Scientist: The target is acylphosphatase: MEASPSLCHCRARVYGLVQGVFYRASTQEKATQLGVAGWVRNCADGSVELEAFGTTTKVEELLAWCRRGPELARVDRVDIEWLPPPQHPDEWRQWNPFRVVR

The starting design is a 75-residue minibinder: MSQEEREARGAELRAQMLAMKAEGKLTPENVNRFLEEHGRAGLAILIRNATFEELKRVLPQFSEEELREIIDKGN

Here is the predicted structure of the unmutated complex.
């Protein structure tokens, strides 16, 4: 099973008690460990929004973590929008490494 | 850990922090021990339950600017 890994791109919105619990910082750490590029920010409605780029396997691992979150988070729902896959990692160079934005 | 267990965990840590405050034991030594034991969960509890002046007192190794950055990171 030596096929090239597929690339993917998504946006996600995380609802629950997810601000004030280091959700963004913990997401950045997890994404960096996985080699997933992108960003995460707090939204005015109390939710957290993120965009992720990477291999399909690693992005799915990040999203699985997002459904749980850091220790004190309560994640009620994660809405995921799958976007057209990028052809090359160069398309997300500005978001590597994964960062917290305002 | 279940959602219920995570909520109970948060309540327990908050209770420990508030007890420390009430007993006059919100000191640099005790706070740093609490953070070493509980990591980011402890830091989140501290930030949410201490005033900025208390944070300056118990974390004297950080400047006001550094404390504001830590608080923002936790949000």

Where do the two meet?

Colleague: The site centres on two target loops, one carrying Gly20, Val21 and Phe22, the other running from Gly69 to Ala73. The binder's third helix lies against target Phe22 and Leu72, while its first helix meets the stretch from target Arg68 to Arg74. Its fifth helix and tail pair with the backbone of the Phe22 loop. All structures and effects here come from computation, not from experiment.

Scientist: What happens with Ala41Met, in the binder's third helix?

Colleague: It is predicted to weaken binding greatly. Binder Ala41 rests against target Leu72, and with methionine there the model cannot place the binder reliably. That leaves no new contacts to read, but a reasonable inference is that the space fits a methyl group and not a long side chain. The starting design remains the current lead.

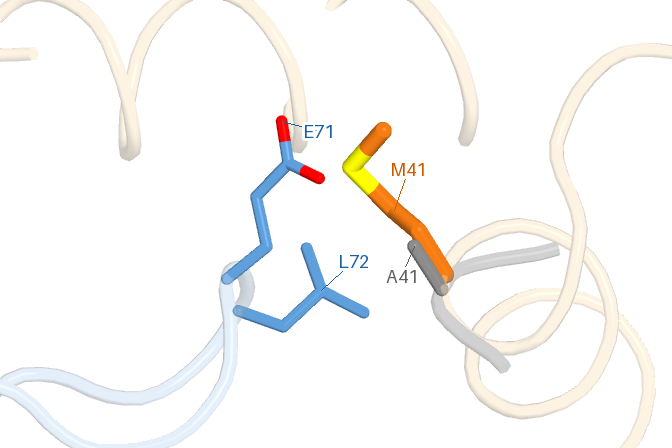
Binder Ala41Met beside target Glu71 and Leu72, with the old side chain gray, the new one orange and target residues blue. Dashes in these pictures mark polar contacts in a single prediction; the text follows the consensus of the predictions, so the two can differ.

Scientist: How about Arg40Lys in the third helix, together with Asp72Asn in the fifth?

Colleague: That candidate scores below the current lead and is dropped. Binder Lys40 still touches target Phe22 and forms a salt bridge with Glu29, but lacks arginine's hydrogen bond to Ser26. Binder Asn72 keeps the backbone hydrogen bond to target Arg24 but, being neutral, loses the salt bridge to Arg102. Either loss could matter, and this pair cannot separate them.

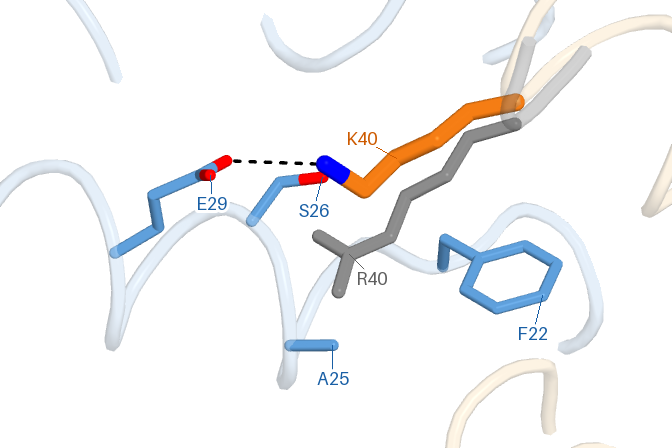
Binder Arg40Lys with target Phe22, Ala25, Ser26 and Glu29.

Scientist: What follows from Arg6Asp, in the first helix?

Colleague: It is predicted to destabilize the complex greatly and is not kept. Binder Arg6 hydrogen-bonds to the backbones of target Arg68, Gly69, Pro70, Glu71 and Ala73, while with aspartate no trustworthy complex emerges. The swap does remove a positive charge from beside target Arg68, but backbone carbonyls need hydrogen-bond donors, which a short, negative side chain presumably cannot supply.

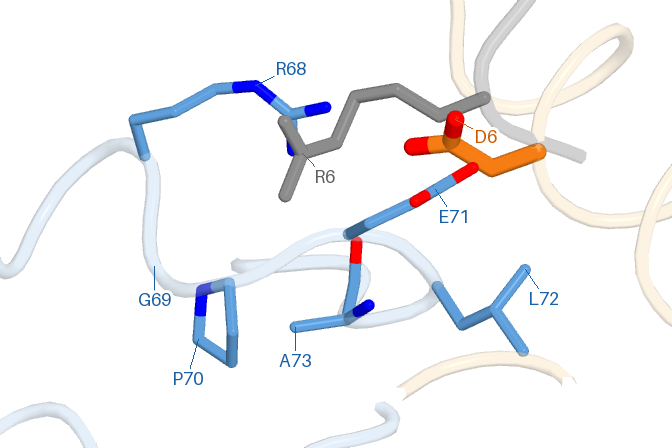
Binder Arg6Asp with the target stretch from Arg68 to Ala73.

Scientist: What does Arg48Gln do in the third helix?

Colleague: It is predicted to strengthen binding. Binder Arg48 only grazes target Gly20 and Val21, whereas glutamine makes a hydrogen bond to the backbone of Gly20. The shorter, neutral amide seems to have the reach that this loop calls for. This candidate becomes the current lead.

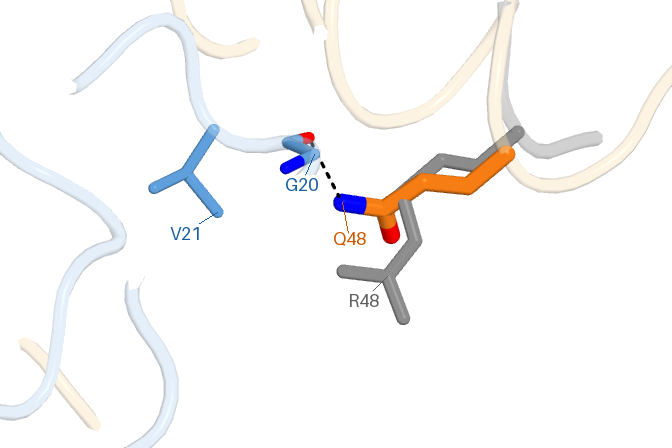
Binder Arg48Gln with target Gly20 and Val21.

Scientist: And Arg40Gln, in the same helix?

Colleague: Predicted binding is essentially unchanged, so Arg40 stays. Binder Gln40 retains the contact with target Phe22 and the hydrogen bond to Ser26 but gives up the salt bridge to Glu29. Binder Arg9 also stops packing against target Glu71. The Glu29 bridge thus looks dispensable, which is plausible for a charge pair that water can reach.

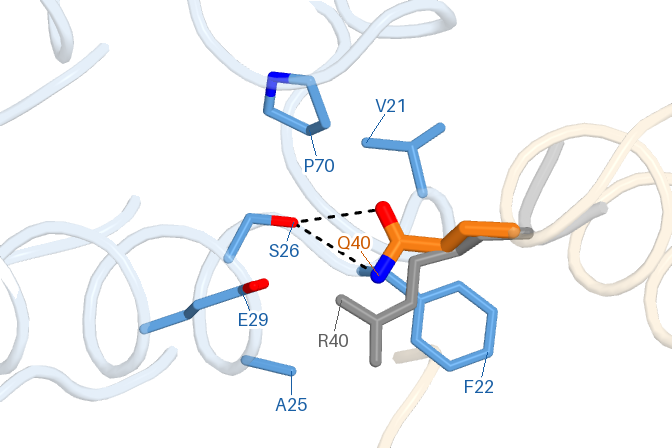
Binder Arg40Gln with nearby target residues, including Phe22, Ser26 and Glu29.

Scientist: What comes of changing both ends of the binder, with Met1Val and Asn75Gln?

Colleague: This candidate is more likely to bind, by the model, and both swaps join the current lead. Binder Met1 has no lasting contact, while Val1 uses its backbone to hydrogen-bond to target Arg68. Binder Gln75 makes the same backbone bonds as asparagine, to target Gly20 and Asn42. The new bond may help, but neither swap can be credited alone.

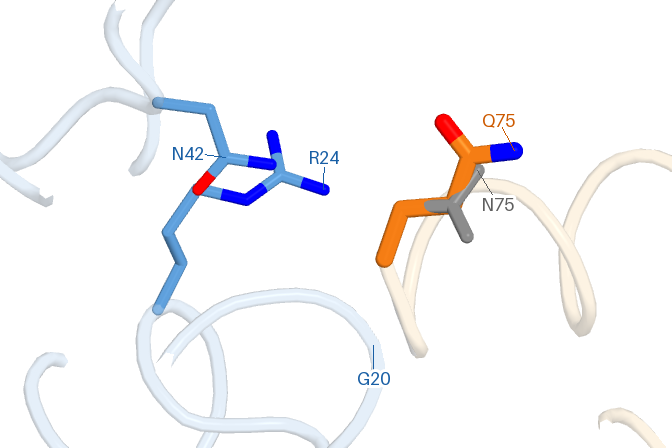
Binder Asn75Gln with target Gly20, Arg24 and Asn42.

Scientist: How does Gly74Phe fare, at the end of the fifth helix?

Colleague: It is predicted to stabilize the complex and is carried forward. Binder Gly74 pairs its backbone with those of target Val21 and Phe22. Phenylalanine preserves that pairing and lays a ring against target Gly20 and Phe22. The flat, nonpolar surface apparently outweighs the packing lost elsewhere, between binder Arg9 and target Glu71 and between binder Lys73 and target Ala25.

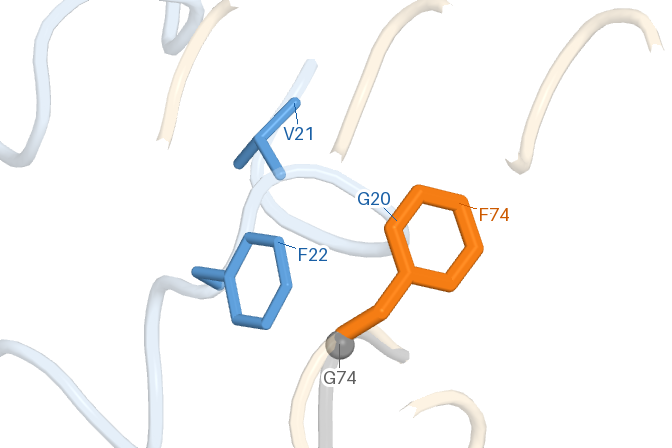
Binder Gly74Phe with target Gly20, Val21 and Phe22.

Scientist: What about Phe74Leu with Gln75Ala, at that same end?

Colleague: That candidate is predicted to bind far worse, and neither swap is kept. Binder Leu74 has both packing and backbone bonds with target Gly20, Val21 and Phe22, and Ala75 retains the backbone bonds to target Gly20 and Asn42. The contacts therefore don't explain the drop. Leucine may be a poor substitute for a flat ring, though the alanine could contribute too.

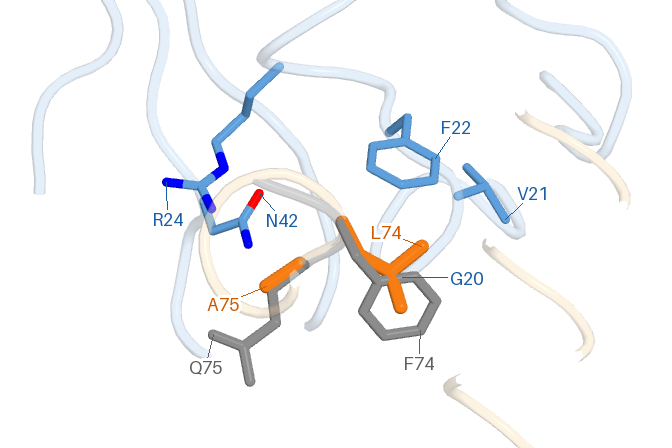
Binder Phe74Leu and Gln75Ala with target Gly20, Val21, Phe22, Arg24 and Asn42.

Scientist: In the first helix, what is the effect of Glu7Arg?

Colleague: It is predicted to weaken binding, so Glu7 stays. The glutamate only brushes target Arg74, while the new arginine presses against it, bringing positive charges together. Binder Gln3 loses its contact with that target arginine, and binder Arg6 shifts its bonds, gaining the backbones of target Gly69 and Glu71 but losing Ala73. Repulsion is a likely cause, perhaps along with the rearrangement.

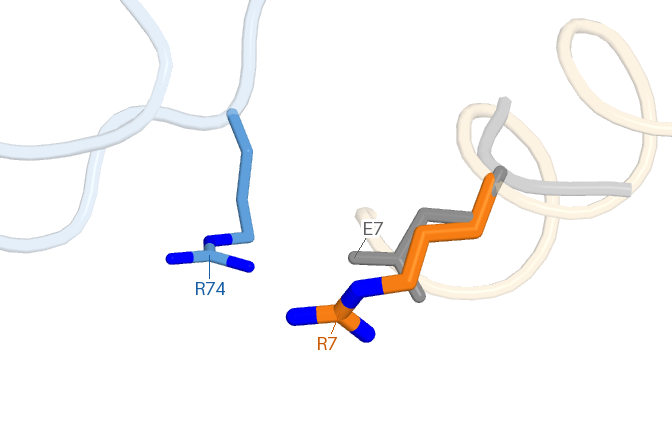
Binder Glu7Arg with target Arg74.

Scientist: And Gln75Met, at the binder's tail?

Colleague: It scores about level with the current lead, which keeps Gln75. Methionine makes the same bonds to target Gly20 and Asn42. They come from the binder's main chain, which probably explains why a polar side chain can give way to a nonpolar one.

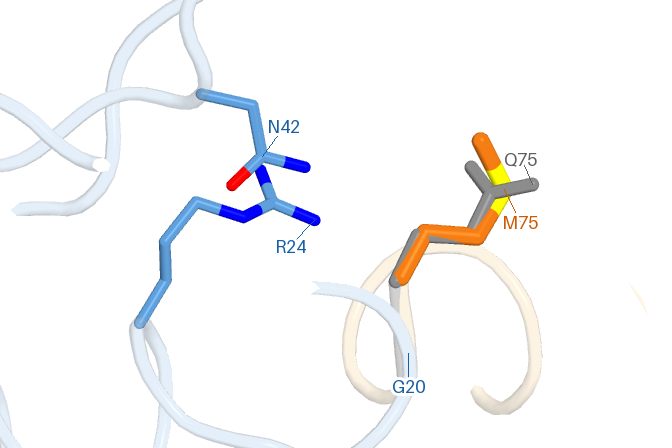
Binder Gln75Met with target Gly20, Arg24 and Asn42.

Scientist: What happens with Ala44Leu in the third helix plus Ile70Leu in the fifth?

Colleague: The pair is predicted to destabilize the complex severely and is dropped. Binder Ala44 sits against target Phe22, but Leu44 meets Val21 and Leu72 instead. Binder position 70 loses its faint touch on target Phe22. Binder Arg40, Leu43 and Phe74 also lose their contacts with target Ser26, Phe22 and Gly20, respectively. That suggests a bulkier residue 44 disturbs the fit, although the two swaps aren't separated.

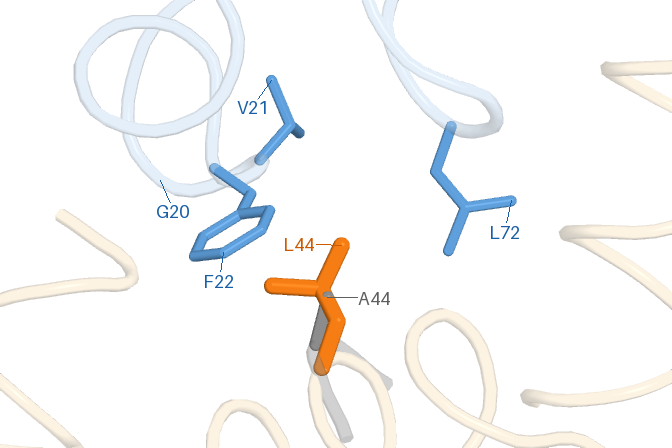
Binder Ala44Leu with target Gly20, Val21, Phe22 and Leu72.

Scientist: What about Ala44Arg on its own?

Colleague: By the model, that candidate is far less likely to bind. Where alanine nestles against target Phe22, arginine yields no dependable arrangement of the complex. With both a nonpolar and a charged replacement appearing in poor candidates, limited room is the simplest reading. The current lead keeps Ala44.

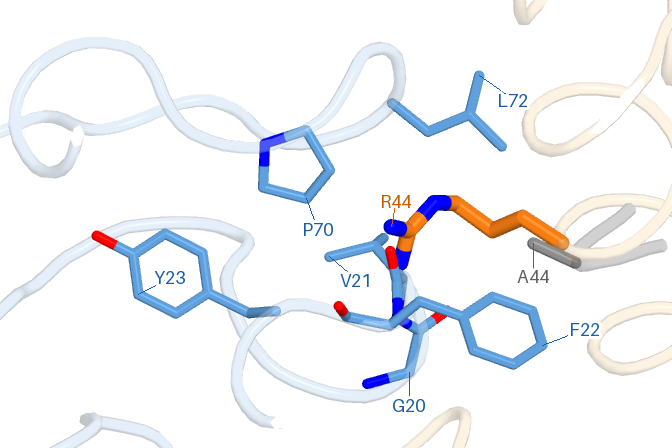
Binder Ala44Arg laid onto the earlier design's pose, with target Gly20, Val21, Phe22, Tyr23, Pro70 and Leu72.

Scientist: How do Gln3Asn in the first helix and Phe74Ile in the fifth do together?

Colleague: They score far below the current lead and are not kept. Binder Asn3 still touches target Arg74 and adds a hydrogen bond to the backbone of target Val75. Binder Ile74 has the same partners as phenylalanine, and further contacts appear, including a salt bridge from binder Glu7 to target Arg74. None of this accounts for the result. Both candidates that replace Phe74 fare badly, hinting that the ring matters, but each carries a second swap.

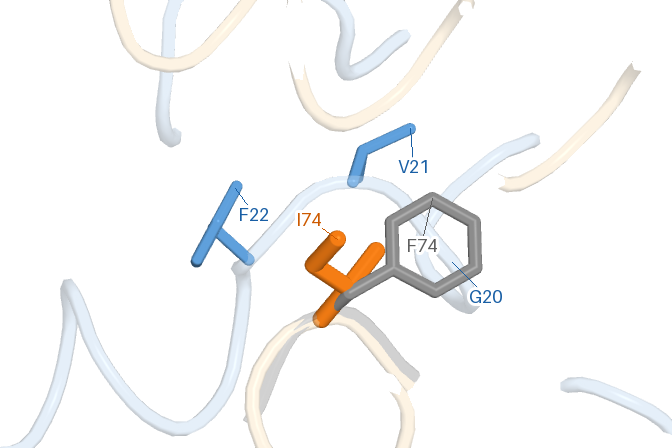
Binder Phe74Ile with target Gly20, Val21 and Phe22.

Scientist: What does Gln48Tyr do in the third helix?

Colleague: It is predicted to weaken binding sharply, so Gln48 stays. The glutamine's hydrogen bond to the backbone of target Gly20 disappears, and tyrosine finds no stable partner. Its rigid ring presumably cannot put a hydroxyl where the amide sits. Of arginine, glutamine and tyrosine, only glutamine makes that bond.

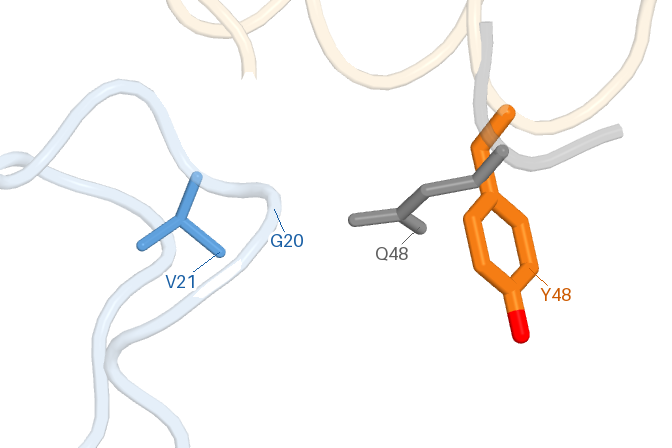
Binder Gln48Tyr with target Gly20 and Val21.

Scientist: And Lys73Met, in the fifth helix?

Colleague: The model sees no real difference in binding, and Lys73 stays. Methionine keeps lysine's contact with target Phe22 and adds Ala25, while binder Arg9 regains its packing against target Glu71. This position seems to use the length of its side chain more than the charge.

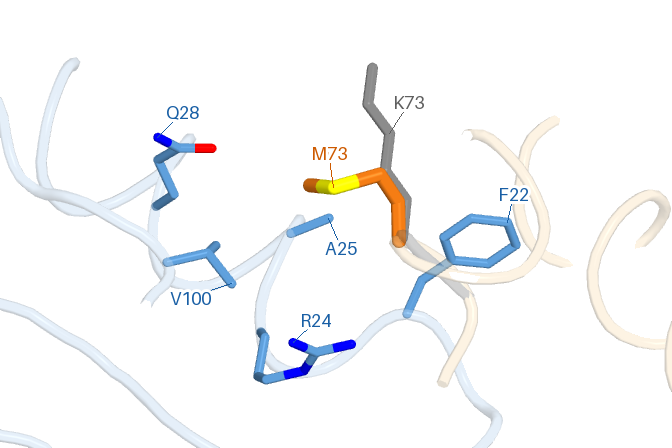
Binder Lys73Met with nearby target residues, including Phe22, Arg24 and Ala25.

Scientist: What about Arg6Tyr in the first helix, with Gln75Asn at the tail?

Colleague: That candidate is predicted to bind much worse and is dropped. Binder Tyr6 lies against target Arg68, Pro70 and Glu71 but loses arginine's hydrogen bonds to the backbones of Arg68, Pro70 and Ala73. Binder Asn75 keeps the tail's backbone bonds. Position 6 is the likelier cause, in keeping with Arg6Asp, though it isn't isolated here.

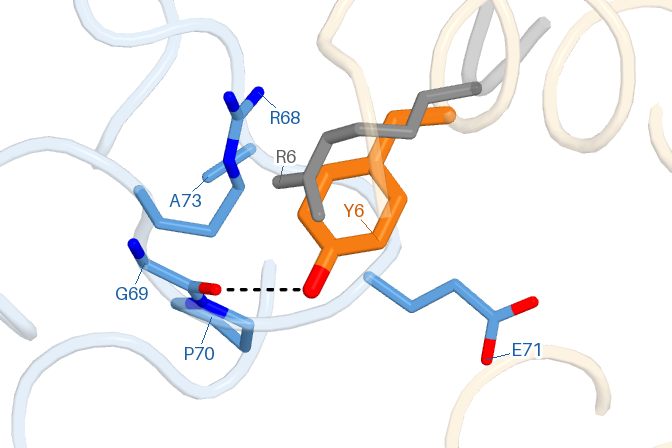
Binder Arg6Tyr with target Arg68, Gly69, Pro70, Glu71 and Ala73.

Scientist: Which design comes out best overall?

Colleague: The one carrying Met1Val, Arg48Gln, Gly74Phe and Asn75Gln. It is predicted to bind far better than the start, with a confidently modelled interface.

Its sequence is: VSQEEREARGAELRAQMLAMKAEGKLTPENVNRFLEEHGRAGLAILIQNATFEELKRVLPQFSEEELREIIDKFQ

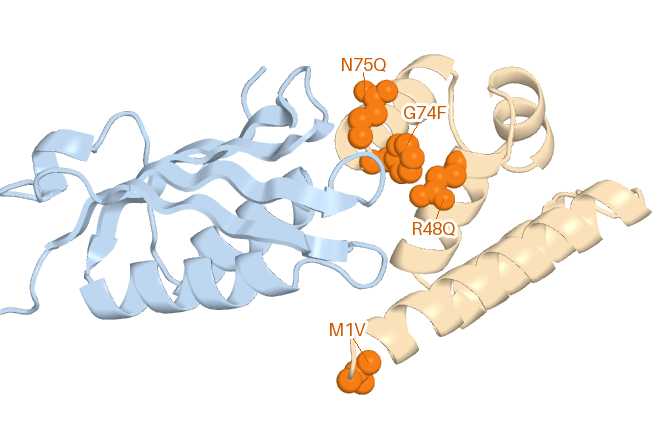
The whole final complex, with the target pale blue, the binder pale orange and side chains that differ from the start as orange spheres.

Scientist: So what does this target want from a binder?

Colleague: The predictions favor hydrogen bonds to the backbone of its two loops, made by arginine at binder position 6, glutamine at 48 and the main chain of 74 and 75. They also favor a close nonpolar fit over target Phe22 and Leu72, with small alanines at binder positions 41 and 44 flanked by Leu43, Ile45 and Ile47, and probably an aromatic ring at 74.

The model tolerates glutamine at binder position 40 and methionine at 73 or 75. It disfavors bulk at 41 or 44, replacing the donors at 6 or 48, and a positive charge at 7 beside target Arg74. Extra contacts alone do not ensure better predicted binding.